Researcher: The binder covers a mostly helical surface of the addiction module toxin RelE from Desulfitobacteriaceae, where charged residues accompany a hydrophobic patch and an arginine-bearing loop.

The target is: MRFYKGWNIIKIKYKNKKIQKQCTDYCLAKKDFGVQVAEKLFSLIEFINNACNLNDVAVIPTHHLHPLHGARNGEFSLDLGRRLGWRLIVIPLNDEGNKWDTNDISIIYKSTSVILVLEVSNHYE

The starting 66-residue minibinder is: QKSIEERVKRLMKNPRFAYKFYLLLKFMIKVAKRYKGKNEKFLRRMFLSELEDFVEALEEELEEEQ

How do they meet?

Modeller: The binder's second helix lies against target Glu46, Phe47, Asn50, Asp56 and Ile60. Its third helix reaches target Glu39, Lys40, Ser43, Pro61, Thr62, Arg82 and Arg83. All structures here are predicted, and every outcome is computed from them, not measured.

Researcher: What happens with Lys30Leu, Phe54Leu and Glu56Trp?

Modeller: A large predicted loss, with no reliable placement of the binder. The original side chains touch target Asn50, Ile60 and the two arginines, respectively. Losing the arginine salt bridges may matter, but the three effects cannot be separated.

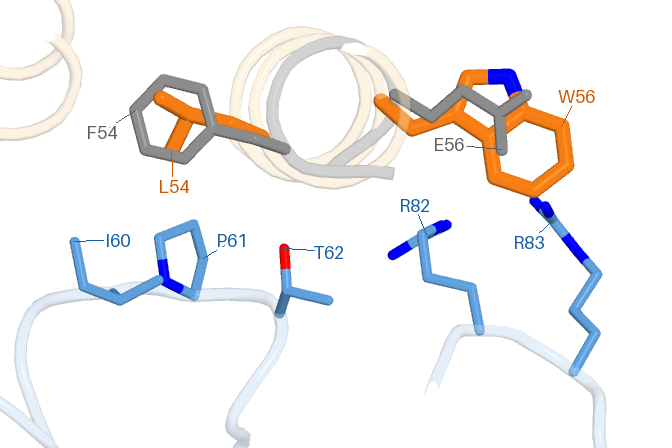
Glu56Trp and Phe54Leu overlaid on the earlier pose, with old side chains gray, new ones orange, and target Ile60, Thr62, Arg82 and Arg83 blue. Throughout, dashed lines are the polar contacts of just the one model drawn; the discussion ignores those that don't recur across predictions.

Researcher: And Arg45Asn with Glu56Asp?

Modeller: The pair is predicted to be harmless, though it is not adopted. Salt bridges to target Glu39 and both arginines disappear from these positions, while the new aspartate still rests against Arg82. Those particular bridges seem dispensable.

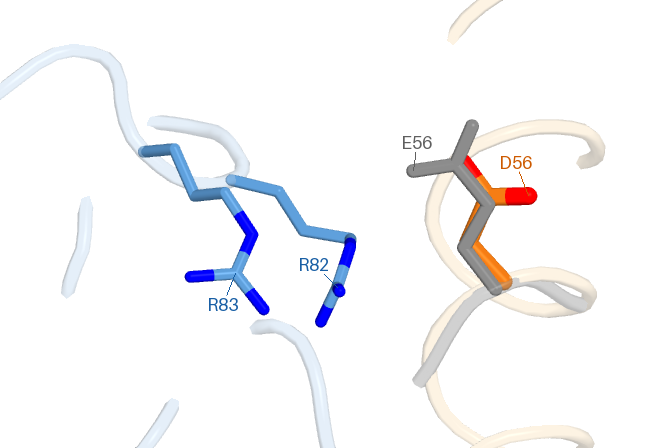
Glu56Asp beside target Arg82 and Arg83.

Researcher: What about Lys30Asn, Arg34Tyr and Asp53Ser?

Modeller: Predicted binding is much weaker, and the pose is uncertain. Binder Arg34 originally pairs with target Glu46, and binder Asp53 with target Lys40. Neutral side chains cannot form those salt bridges, a plausible cost.

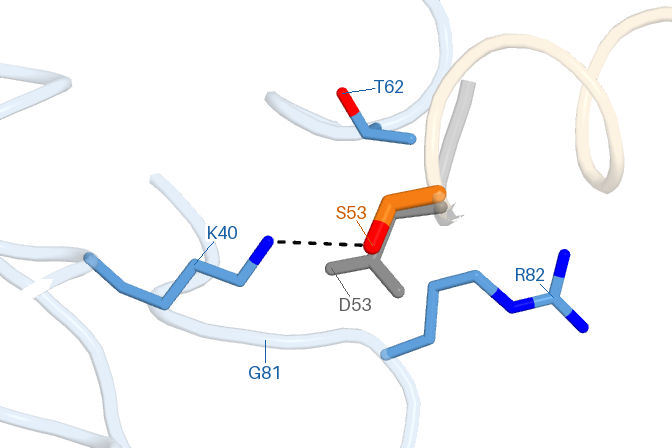
Asp53Ser near target Lys40, Thr62 and Arg82.

Researcher: How do Phe27Val and Val31Ile fare?

Modeller: They bring a predicted loss. Both positions stop packing against target Glu46: the new valine keeps only Phe47, and the isoleucine meets Asn50 instead. Binder Tyr19 also loses its hydrogen bond to target Asp56.

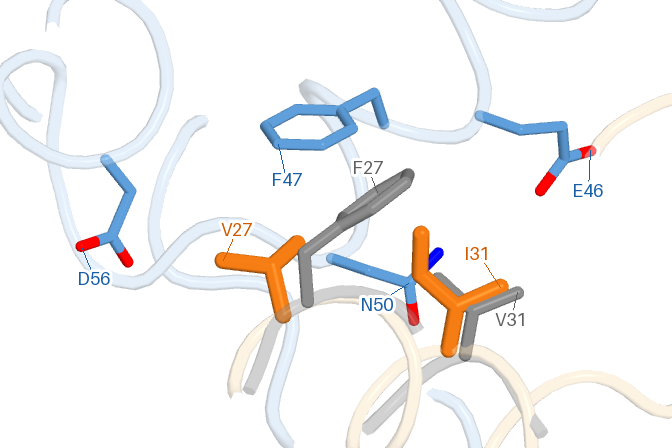
Phe27Val and Val31Ile near target Glu46, Phe47 and Asn50, with the old binder overlaid on the new pose.

Researcher: And Lys20Gln, Lys30Asn and Tyr35Phe?

Modeller: A predicted gain, making this the working design. Binder Gln20 keeps the hydrogen bond to target Val59's backbone and adds packing against Ile60. Binder Asn30 and Lys26 now hydrogen-bond to target Asn50, while binder Phe35 has no consistent partner. The added contacts may explain the gain, though no replacement is isolated.

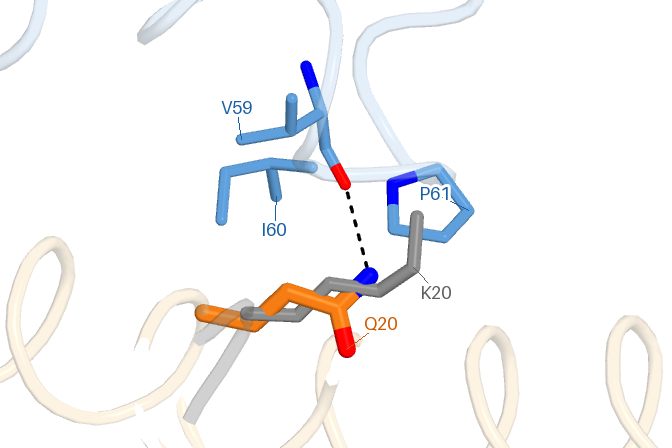
Lys20Gln beside target Val59, Ile60 and Pro61.

Researcher: What comes of Ser49Tyr, Glu50Asn and Ala57Trp?

Modeller: Together they are predicted to be very harmful, leaving no dependable pose. The old serine and glutamate both engage target Lys40, and the alanine sits against target Pro61. Lost charge and added bulk could each contribute.

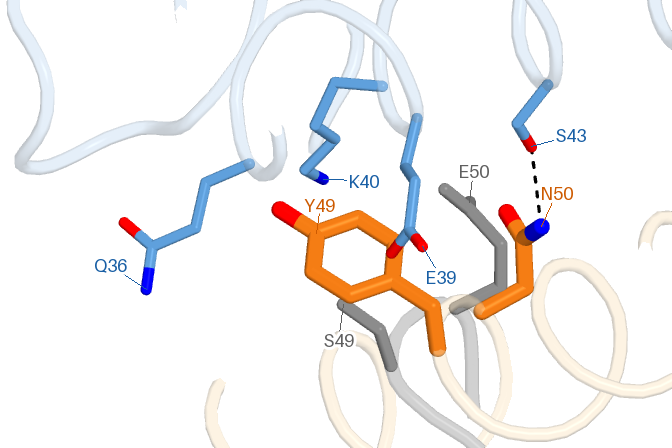
Glu50Asn and Ser49Tyr near target Glu39, Lys40 and Ser43.

Researcher: What about Lys26Arg, Glu56Gln and Glu60Asp?

Modeller: Predicted binding is essentially unchanged, so the working design stays. The arginine preserves the hydrogen bond to target Asn50's backbone. The glutamine still touches target Arg82, and the aspartate pairs with Arg82 but not Arg83. Again, this loop seems to tolerate fewer salt bridges.

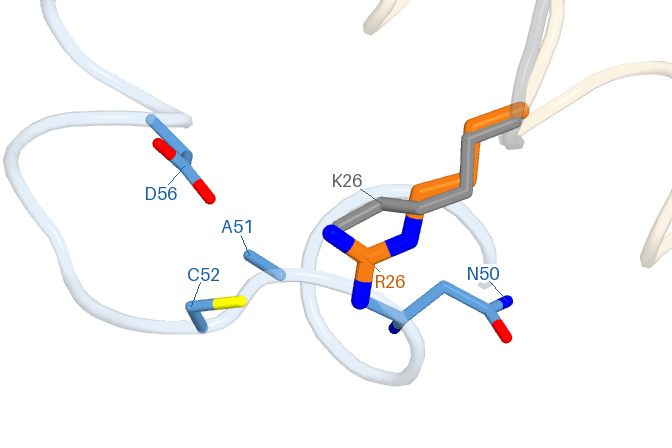
Lys26Arg beside target Asn50 and Asp56.

Researcher: And Phe27Asn with Glu50Asp?

Modeller: Predicted binding is stronger, and both replacements are carried forward. Where phenylalanine only packs, binder Asn27 hydrogen-bonds to target Ser43 and to the backbones of Ser43 and Phe47. The shorter binder Asp50 keeps the salt bridge to target Lys40 and the hydrogen bond to Ser43. Although binder Asn30 loses its hydrogen bond, compact polar groups appear to suit this stretch.

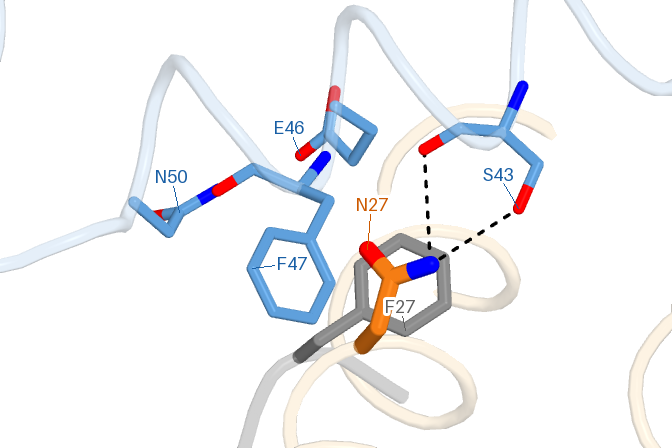
Phe27Asn among target Ser43, Glu46, Phe47 and Asn50.

Researcher: What do Asn27Leu and Asp53Leu do?

Modeller: They cause a large predicted loss, and the binder cannot be placed reliably. Leucine is similar in size to both residues, but its side chain can neither hydrogen-bond to target Ser43 nor pair with Lys40, suggesting that polarity matters.

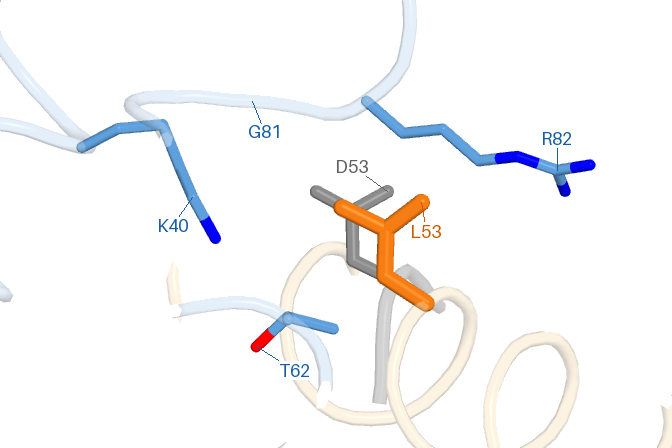
Asp53Leu near target Lys40, Thr62 and Arg82.

Researcher: How about Arg45Tyr with Ala57Trp?

Modeller: Predicted binding is far weaker. The tyrosine only grazes target Glu39, arginine's salt-bridge partner. The tryptophan still meets target Pro61, but binder Asp53 loses its hold on target Thr62 and the Arg82 backbone. Since an earlier variant tolerates losing Arg45, crowding by tryptophan seems the likelier cause.

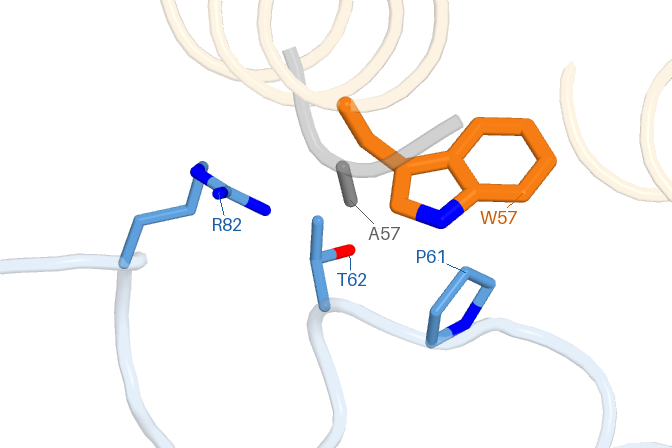
Ala57Trp beside target Pro61, Thr62 and Arg82.

Researcher: And Val31Asn with Met46Asn?

Modeller: This variant shows a large predicted loss. Binder position 31 still contacts target Glu46, but binder Asn46 hardly reaches target Glu39, where methionine packs. Binder Phe35 also loses a contact it has acquired with target Phe42. Reduced nonpolar packing may be responsible.

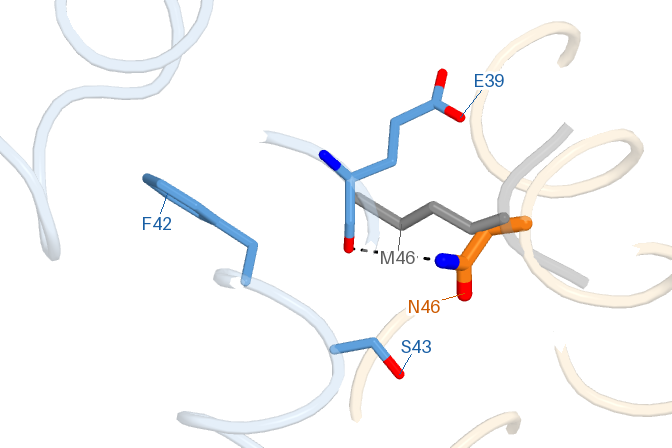
Met46Asn near target Glu39, Phe42 and Ser43.

Researcher: What follows from Gln20Trp, Ser49Glu and Asp53Trp?

Modeller: The combination is predicted to be very harmful. Binder Trp20 still engages target Val59, and binder Trp53 lies against target Thr62, Gly81 and Arg82. However, target Lys40 loses the serine's hydrogen bonds and the salt bridge from position 53, which the new packing apparently cannot offset.

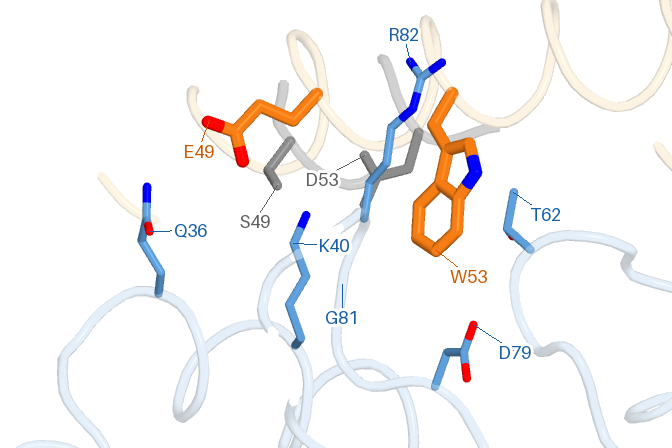
Asp53Trp and Ser49Glu near target Gln36, Lys40, Thr62 and Arg82.

Researcher: And Tyr19Asp, Asp50Trp and Leu58Met?

Modeller: A large predicted loss, without a trustworthy pose. The old residues contact target Asp56, Lys40 with Ser43, and Pro61, respectively. The new aspartate might repel target Asp56, while tryptophan removes a charge partner for Lys40.

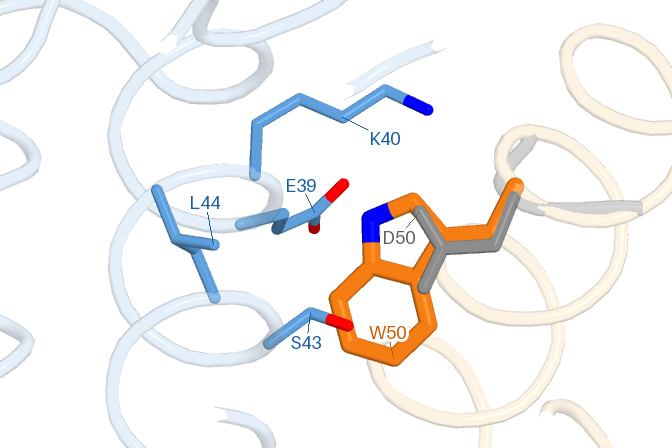
Asp50Trp overlaid on the earlier pose, near target Glu39, Lys40 and Ser43.

Researcher: How do Arg34Lys and Ala57His fare?

Modeller: Predicted binding is much weaker. The lysine retains the salt bridge to target Glu46, and the histidine touches target Thr62 as well as Pro61, so local contacts do not explain it. Binder Tyr19, Gln20 and Lys26 lose contacts while others form, perhaps because histidine's bulk shifts the binder.

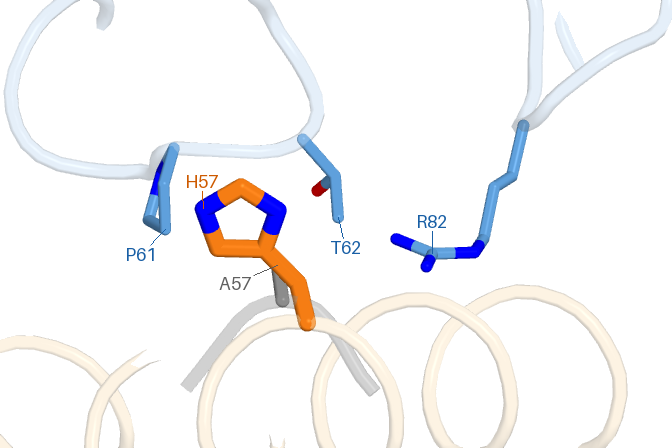
Ala57His beside target Pro61, Thr62 and Arg82.

Researcher: What about Arg34Phe, Asp50Phe and Glu60Asp?

Modeller: They give a large predicted loss. Both rings find packing partners, but their positions lose salt bridges to target Glu46 and Lys40. Glu60Asp keeps its link to target Arg82 and appears in an earlier harmless variant, so suspicion falls on the phenylalanines.

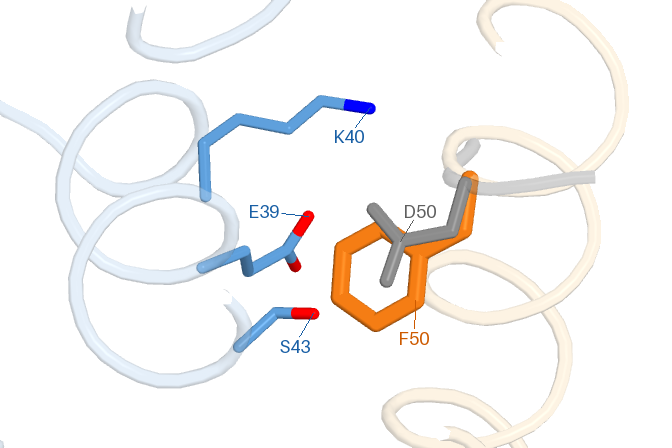
Asp50Phe beside target Glu39, Lys40 and Ser43.

Researcher: And Asn27Met, Val31Ala and Ala57Leu?

Modeller: These are predicted to be very harmful together. The methionine packs against target Glu46 and Phe47 without asparagine's hydrogen bonds, the alanine still touches Glu46, and the leucine spreads from target Pro61 onto Thr62. Missing hydrogen bonds and crowding are both plausible causes.

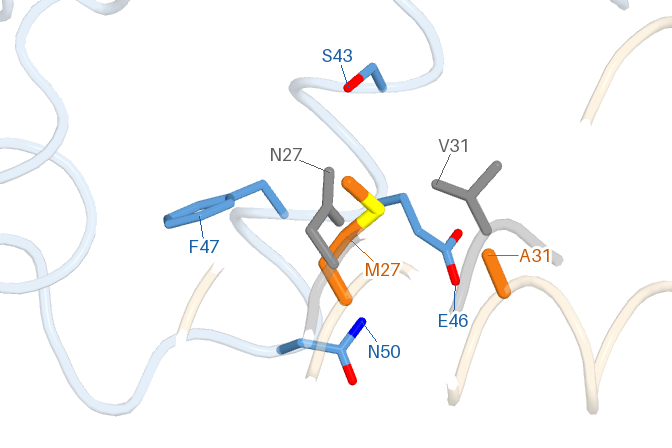
Asn27Met and Val31Ala near target Ser43, Glu46 and Phe47.

Researcher: What happens with Gln20Ile and Lys26Asn?

Modeller: Predicted binding is weaker. The isoleucine preserves packing against target Val59 and Ile60, but the asparagine loses lysine's hold on target Asn50, probably because it is too short. Binder Ala57 also loses contact with target Pro61.

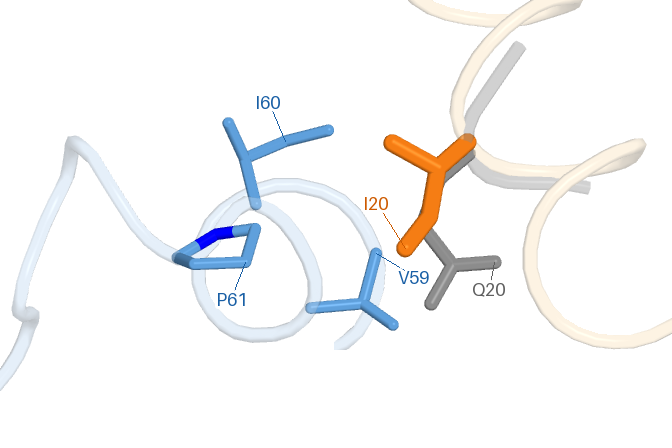
Gln20Ile beside target Val59, Ile60 and Pro61.

Researcher: Which design comes out best overall?

Modeller: The one carrying Lys20Gln, Phe27Asn, Lys30Asn, Tyr35Phe and Glu50Asp. Its predicted binding is much stronger than the starting design's, and its interface is modelled with confidence.

Its sequence is: QKSIEERVKRLMKNPRFAYQFYLLLKNMINVAKRFKGKNEKFLRRMFLSDLEDFVEALEEELEEEQ

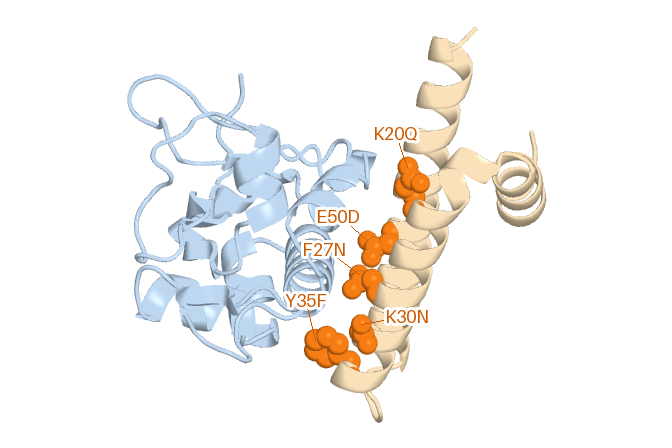
The whole final complex, with the target pale blue, the binder pale orange and side chains that differ from the start as orange spheres.

Researcher: So what does this target want from a binder?

Modeller: Because the replacements come in groups, individual preferences are inferences. On the binder's second helix, the predictions favor Asn27 for hydrogen bonds around target Ser43 and Phe47, Asn30 and a long basic residue at 26 beside target Asn50, and Arg34 opposite target Glu46. Binder Tyr19, Gln20 and Leu23 cover the target patch around Asp56 and Ile60.

On the third helix, they favor Ser49, Asp50 and Asp53 around target Lys40, Met46 against target Glu39, and a small Ala57 against target Pro61. Binder positions 45, 56 and 60 appear to tolerate some polar alternatives. The predictions argue against bulk at binder position 57, hydrophobic side chains at 27, and removing the negative charge at 50 or 53.